Client: The target is a DUF86 domain-containing protein: MRKDPEVFLAHILESIDLIEGYSAGKTREEFVESRQLQDAIIRRIEIIGEAVKNLPEDFKRNHPEIAWQKVAGMRDVLIHQYFGVDLALTWDVIQSDIPDLKRYISRIREGRK

The starting nanobody, numbered sequentially along its chain, is: QVQLQESGGGLVQPGGSLRLSCAASGDISSIKFLGWYRQSPGKQRELVATIFNDDSTFHVYSVKGRFTISRENAKNAWYLQMNSLKPEDTGVYYCHALLKDRSQSWGQGTQVTVSS

The predicted pose of the binder on its target:
Amino acid sequence: MRKDPEVFLAHILESIDLIEGYSAGKTREEFVESRQLQDAIIRRIEIIGEAVKNLPEDFKRNHPEIAWQKVAGMRDVLIHQYFGVDLALTWDVIQSDIPDLKRYISRIREGRK
Amino acid sequence: QVQLQESGGGLVQPGGSLRLSCAASGDISSIKFLGWYRQSPGKQRELVATIFNDDSTFHVYSVKGRFTISRENAKNAWYLQMNSLKPEDTGVYYCHALLKDRSQSWGQGTQVTVSS
């Protein structure tokens, strides 16, 4: 199968759905206390970033409404070499940036139909 | 290598404003993104804000709406505009760069003190 942007857009949405499922019904305190939940969410954020890096550059230029460099670098912002995972910022990303990304990616896929 | 130098810290009253500057020298093109961290007394260093090469940003919840990270490419300089300062914003503020090879560079820090 050729490297169609649709493949990577689907991977992004799949990872978002998993993040939403993992965090559903969880409190901030439950997130902070669960290393397993933290690791699962960070792994999905990494996968989202990798999918963005594989999107064609002309595709990304045609969709400037998405901050592609922020999405691709999101994991590196959340995980600091010396201080570990920024749990407060990670929780904020789950509650705001991830839903926003879902909305933009879903709109892009709708427009491609 | 990248070297970072902060400036603009000082003493300010609650509700006041400060603008921090970070000047970068060396291999500037190697910077992937730049951020500001702060360390309050008795606490670990924490992220405040990050700016990417496309000018997109993160700001942590406690400063969102009050602080703004920005950059000036012509001067190889980055800024943190801090408005509506509170005593809890007191701390040492550090400029931090993540490089494309994933190495990191830190400034020496600048003191910000917010007291009535």

Consultant: Every structure and outcome here is a model's prediction, and none is a laboratory measurement.

Client: The first trial changes the binder's Gln104 to Glu. Is this variant predicted to be the better binder?

Consultant: Yes, predicted better. The starting design has no reliable docking position, while the variant settles with Glu104, in the CDR3 loop, just grazing the target's Gln81 and Tyr82. So light a touch hardly explains the gain. Glu104 is carried forward into the baseline, the best design so far.

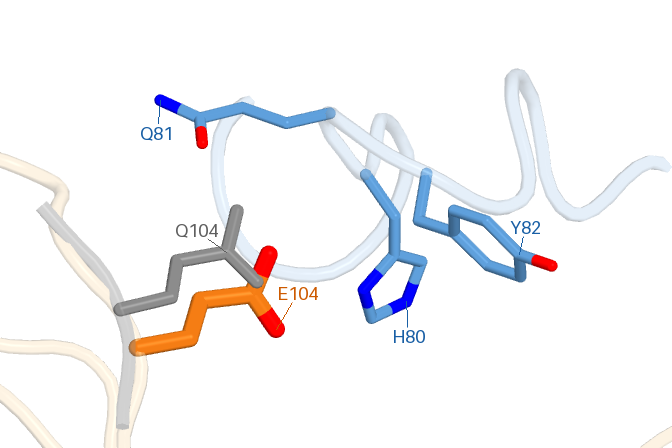
Gln104 to Glu beside the target's His80, Gln81 and Tyr82, with the old side chain gray, the new one orange and target residues blue. Dashes in these pictures mark polar contacts in a single prediction; the text goes by what most predictions agree on, which may be fewer bonds.

Client: Should the binder's Phe52 to Tyr be avoided?

Consultant: Yes, predicted binding drops sharply. Phe52, in CDR2, rests against the target's Gln69, Lys70, Gly73 and Val77, but with Tyr the model cannot place the binder with confidence. Glycine has no side chain, so a ring can lie close to the helix there, and that fit may leave no room or partner for an added hydroxyl.

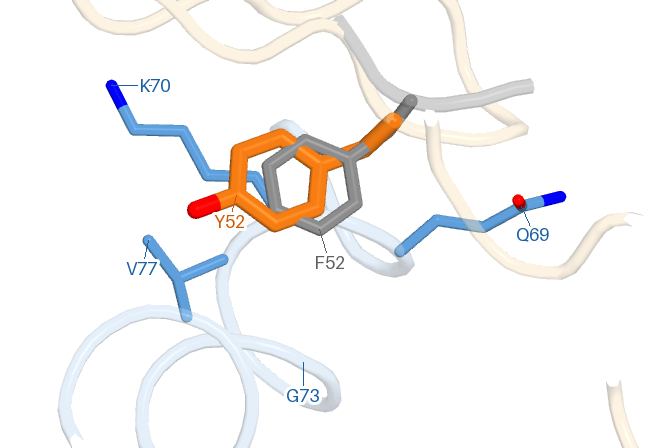
Phe52 to Tyr, laid onto the baseline's pose, with the target's Gln69, Lys70, Gly73 and Val77.

Client: Is Phe33 to Leu in the binder's CDR1 expected to increase affinity?

Consultant: No, essentially no change is expected. Phe33 packs against the target's Asp76 and Val77, and the smaller Leu only brushes them. That packing apparently contributes little, or Leu is enough to stand in. The baseline keeps Phe33.

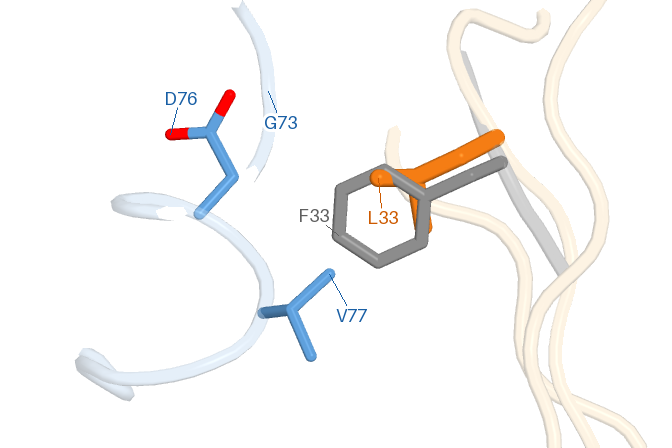
Phe33 to Leu near the target's Gly73, Asp76 and Val77.

Client: How does the binder's Phe58 to Leu alter the interaction?

Consultant: The modelled interaction is enhanced. Phe58, in CDR2, lies against the target's Lys70, Met74, Val77 and Val93. Leu keeps Lys70 and Met74, gives up the valines and reaches Leu89. This patch is largely hydrophobic, and a branched, flexible side chain may fit it more comfortably than a rigid ring. Leu58 joins the baseline.

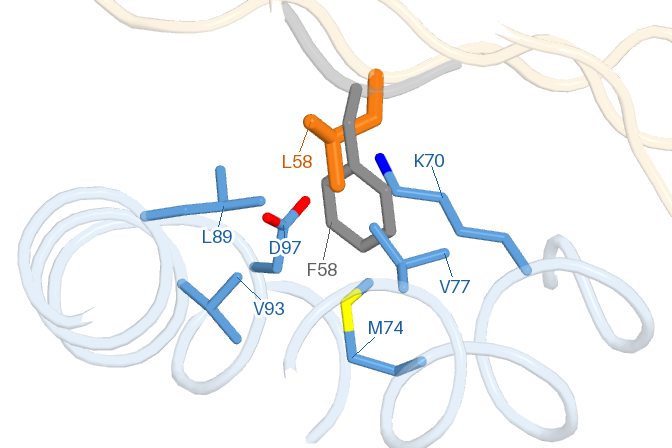
Phe58 to Leu among the target's Lys70, Met74, Val77, Leu89, Val93 and Asp97.

Client: With Phe52 to Tyr and Leu98 to His together in the binder, does predicted binding go down?

Consultant: Yes, it goes far down. The baseline has Phe52 on the target's helix around Gly73, and Leu98, in CDR3, against the target's Asp76. The variant has no dependable pose. Tyr52 alone did the same earlier, so this says little about His98.

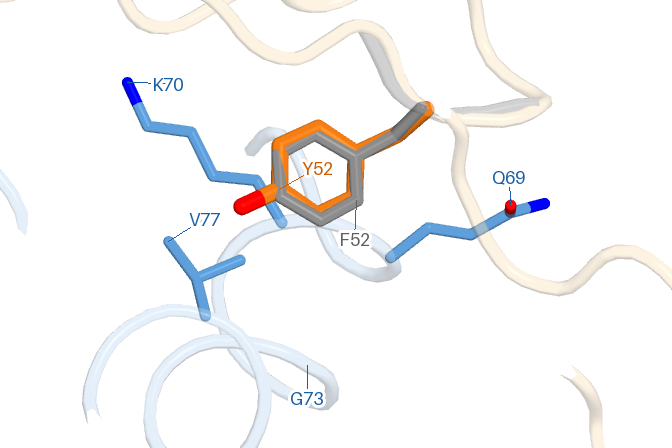
Phe52 to Tyr with the target's Gln69, Lys70, Gly73 and Val77.

Client: Does the binder lose affinity with Asp54 to Gly?

Consultant: Yes, a loss is predicted. Asp54, in CDR2, packs against the target's Gln69 and hydrogen-bonds to its backbone. Gly makes no lasting contact, and the binder's Leu58 also comes away from the target's Met74. Removing the side chain probably both frees an anchor and loosens the loop.

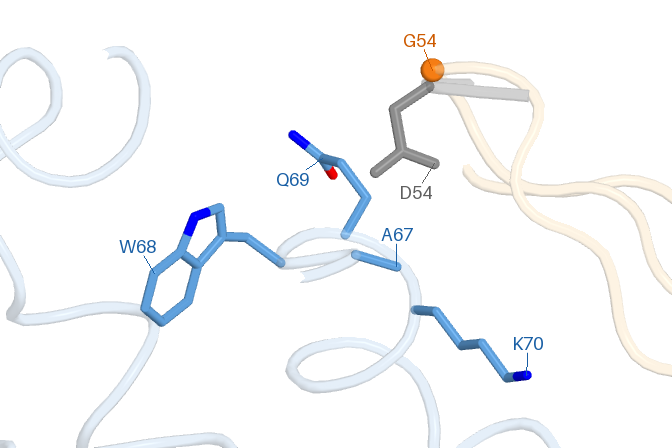
Asp54 to Gly beside the target's Ala67, Trp68, Gln69 and Lys70.

Client: Is a binder with Leu98 to Phe and Glu104 to Tyr predicted to be better?

Consultant: Yes, predicted better. Phe98 sits against the target's Asp76, as Leu did. Where Glu104 only skims the target's His80 and Gln81, Tyr packs against His80, Gln81 and Tyr82 and hydrogen-bonds to the Gln81 backbone. A broad ring with a polar tip plausibly suits that loop, but the mutations arrive together, so neither can take the credit alone. Both enter the baseline.

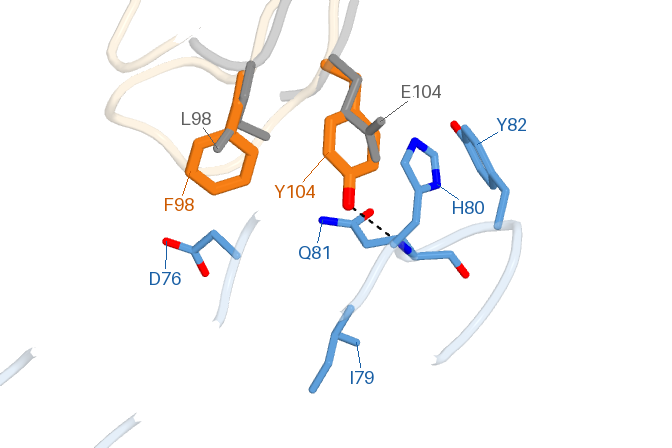
Leu98 to Phe and Glu104 to Tyr with the target's Asp76, Ile79, His80, Gln81 and Tyr82.

Client: Should the binder pair Phe52 to Lys and Tyr104 to Phe be avoided?

Consultant: Yes, predicted binding falls steeply. No trustworthy pose remains, so Phe52's packing around the target's Gly73 and Tyr104's hold on the target's loop have no counterparts to inspect. Lys puts a positive charge near the target's Lys70 in place of a flat ring, and Phe lacks Tyr's hydroxyl. Either could contribute.

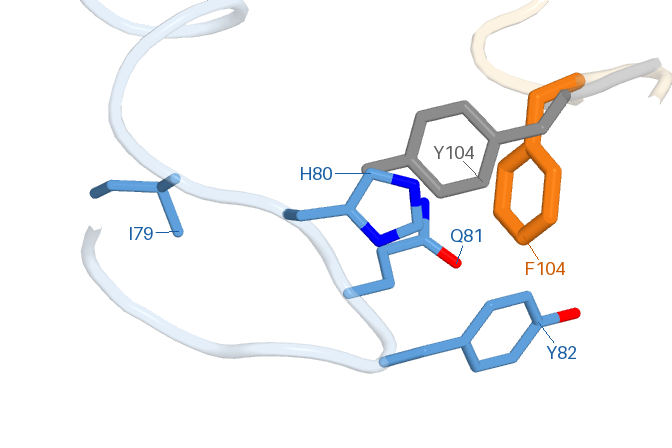
Tyr104 to Phe, laid onto the baseline's pose, with the target's Ile79, His80, Gln81 and Tyr82.

Client: Is the binder's Phe98 to Asp expected to raise affinity?

Consultant: No, a decrease is expected. Phe98 packs against the target's Asp76, whereas Asp hardly reaches it and would bring one negative charge toward another. The binder's Tyr104 also loses its hydrogen bond to the target's Gln81 backbone. The binder's Lys32 no longer sits near the target's like-charged Lys53, but any relief seems too small to compensate.

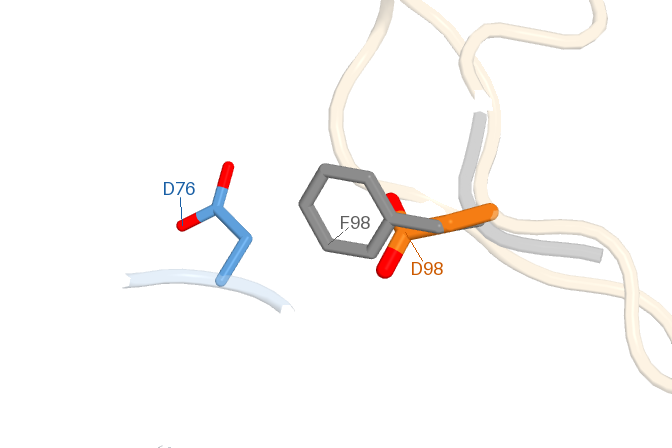
Phe98 to Asp next to the target's Asp76.

Client: What does the binder's Thr57 to Ala do to the interaction?

Consultant: It leaves the predicted interaction about the same. This CDR2 residue hydrogen-bonds to the target's Lys70 through its own backbone, which Ala does too. That likely explains why trimming the side chain matters so little. The baseline retains Thr57.

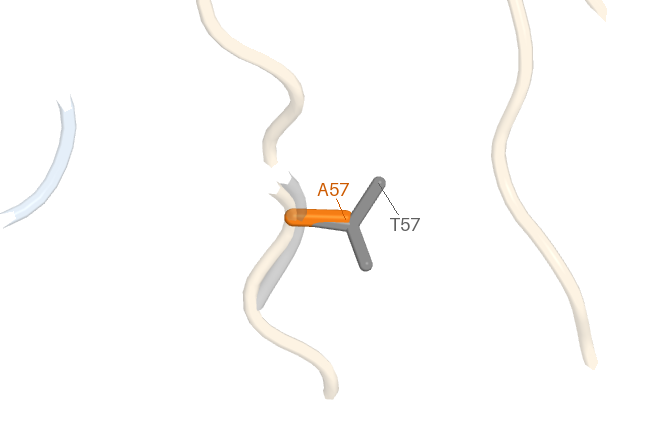
Thr57 to Ala, with no target residue close enough to be drawn.

Client: After Asp54 to Thr in the binder, is predicted binding going down?

Consultant: Yes, by a large margin. Thr still packs against the target's Gln69, but the hydrogen bond from Asp to that residue's backbone gives way to one from the binder's own backbone. The binder's Asn53 gains a backbone bond to Gln69 as well. The original bond may be the more valuable, though these contacts do not explain why Thr fares worse than Gly.

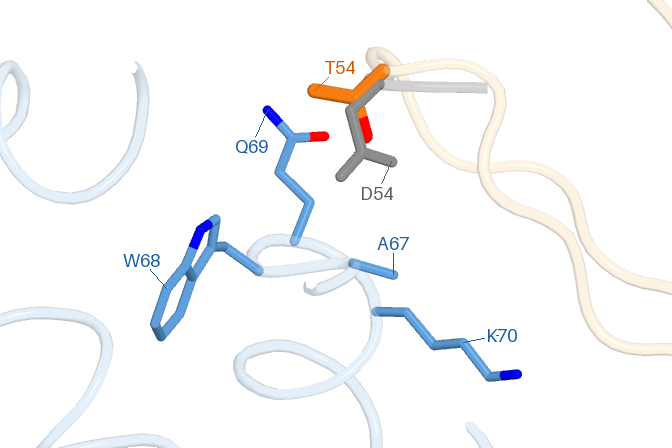
Asp54 to Thr beside the target's Ala67, Trp68, Gln69 and Lys70.

Client: Does the binder lose affinity with Thr50 to Ser and Leu58 to Phe?

Consultant: Yes, a large loss is predicted. At position 50, in CDR2, Thr and Ser both just skim the target's Val77. Phe58 keeps Leu's contacts with the target's Lys70, Met74 and Leu89 and adds Val77 and Val93, while the binder's Asn53 gains a backbone bond to the target's Gln69. Touching more is evidently not the same as fitting better. The result agrees with the earlier preference for Leu58, but Ser50 may share the blame.

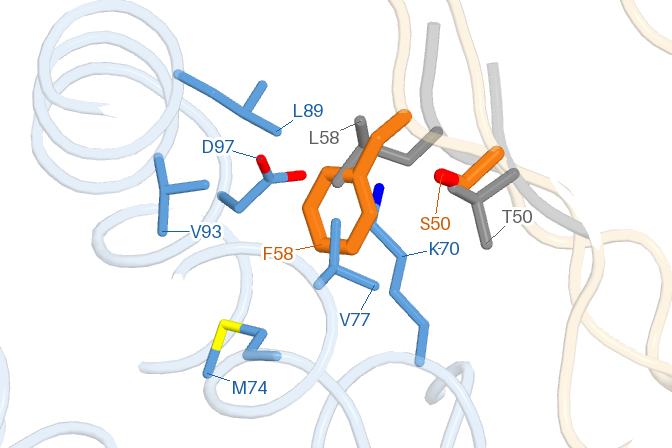
Thr50 to Ser and Leu58 to Phe with the target's Lys70, Met74, Val77, Leu89, Val93 and Asp97.

Client: Is the variant with Lys32 to Trp and Thr50 to Glu predicted to be the better binder?

Consultant: No, predicted far worse. In the baseline, the binder's Lys32, in CDR1, forms a salt bridge with the target's Asp76 despite lying near the target's Lys53, and Thr50 brushes the target's Val77. The variant docks differently: Trp32 lies against the target's Arg35, Gln36 and Asp39, hydrogen-bonding to Asp39, and Glu50 hydrogen-bonds to the target's Tyr22. Losing the salt bridge, putting a charge beside Val77, or both may disfavor the original site.

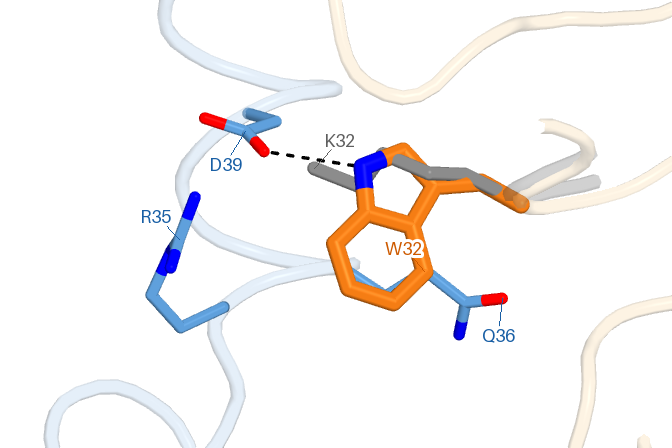
Lys32 to Trp, with the baseline binder laid onto the variant's pose, near the target's Arg35, Gln36 and Asp39.

Client: On the present baseline, should the binder's Phe52 to Tyr be avoided?

Consultant: Yes, predicted binding again drops sharply. Phe's packing on the target's Gln69, Lys70, Gly73 and Val77 gives way to a complex the model cannot settle. Even with Leu58, Phe98 and Tyr104 in place, the hydroxyl is not tolerated, which suggests a local problem of fit.

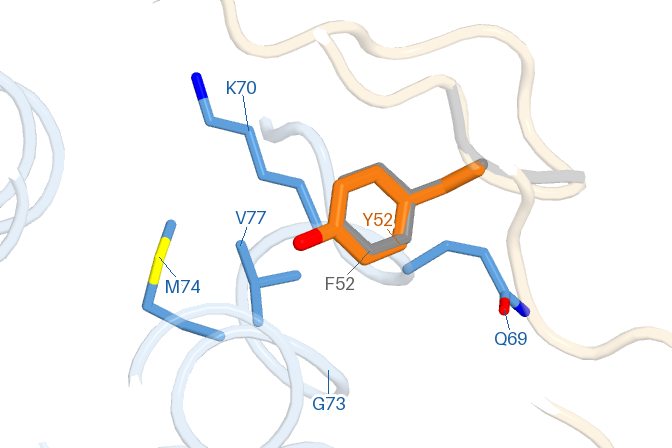
Phe52 to Tyr, laid onto the baseline's pose, with the target's Gln69, Lys70, Gly73, Met74 and Val77.

Client: Are Ser56 to Thr and Tyr104 to Phe in the binder expected to increase affinity?

Consultant: No, a large decrease is expected. Ser56, in CDR2, touches the target's Ala67 and Lys70, while Thr keeps only Ala67. Phe104 stays on the target's His80 and Tyr82 but loses both the packing and the hydrogen bond with Gln81. The binder's Asp54 also loses its bond to the target's Gln69 backbone. Both loops seem to loosen their grip, and the mutations' shares cannot be separated.

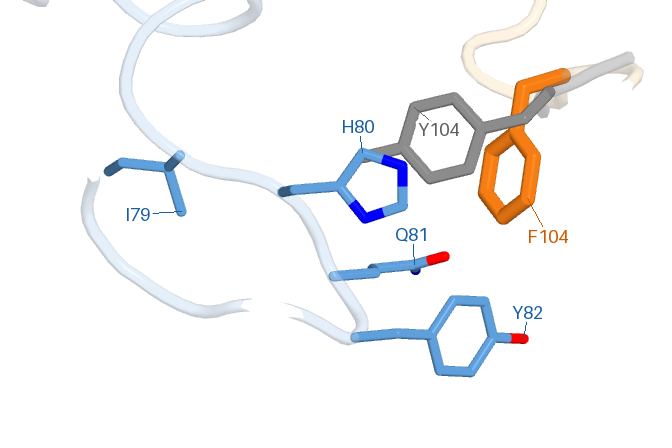
Tyr104 to Phe beside the target's Ile79, His80, Gln81 and Tyr82.

Client: How does the binder's Asp54 to Asn alter the interaction?

Consultant: The modelled interaction is greatly diminished. Asn is nearly Asp's shape and still packs against the target's Gln69, but like Thr it bonds through its own backbone, and Asp's bond to the Gln69 backbone is gone. Gly, Thr and Asn all lack the negatively charged carboxylate, so that group probably matters, although the contacts leave the size of this drop unexplained.

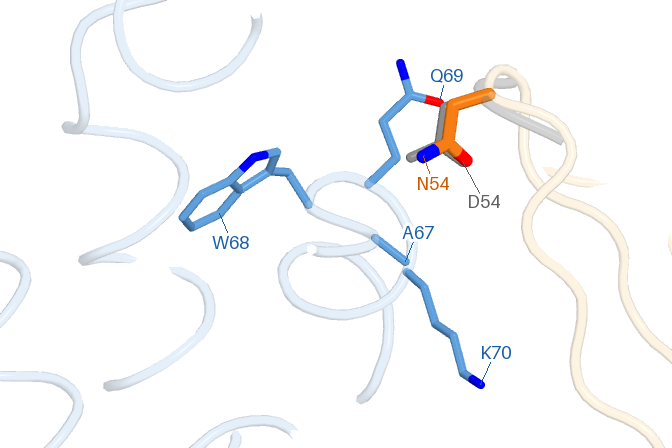
Asp54 to Asn beside the target's Ala67, Trp68, Gln69 and Lys70.

Client: Which design comes out best overall?

Consultant: The one carrying Phe58 to Leu, Leu98 to Phe and Gln104 to Tyr. It has a confidently modelled interface and is predicted to bind far better than the start: QVQLQESGGGLVQPGGSLRLSCAASGDISSIKFLGWYRQSPGKQRELVATIFNDDSTLHVYSVKGRFTISRENAKNAWYLQMNSLKPEDTGVYYCHAFLKDRSYSWGQGTQVTVSS

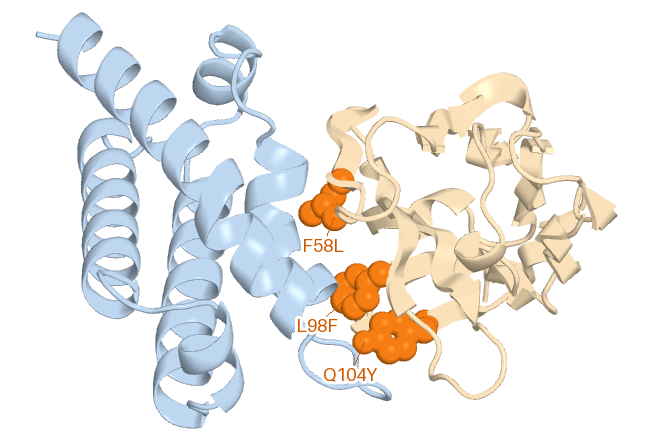
The final complex, with the target pale blue, the binder pale orange and side chains that differ from the start as orange spheres.

Client: What does this target want from a binder?

Consultant: Along the target's helix, the predictions favor a CDR2 with Phe52 lying over Gly73 and Val77, Asp54 bonding to the Gln69 backbone, and an aliphatic Leu58 against Met74 and Leu89. Binder position 57 works through its backbone and tolerates Ala, and position 33 accepts Phe or Leu.

Around the target's Asp76, the favored design has a hydrophobic residue at 98 and salt bridges from Lys32 and Arg102. On the target's loop from His80 to Phe83, it uses Tyr104 for packing and hydrogen bonding, supported by the binder's His96 and framework residues Tyr37, Arg45 and Trp106. Those supporting residues and Arg102 are never varied, so their worth is inferred from contacts alone.

The predictions argue against Tyr at binder position 52, Gly, Thr or Asn at 54, Asp at 98 and a return to Phe at 58. Trp32, Ser50, Glu50, Lys52, Thr56, His98 and Phe104 appear only in unfavorable pairs, so they call for caution without being individually ruled out.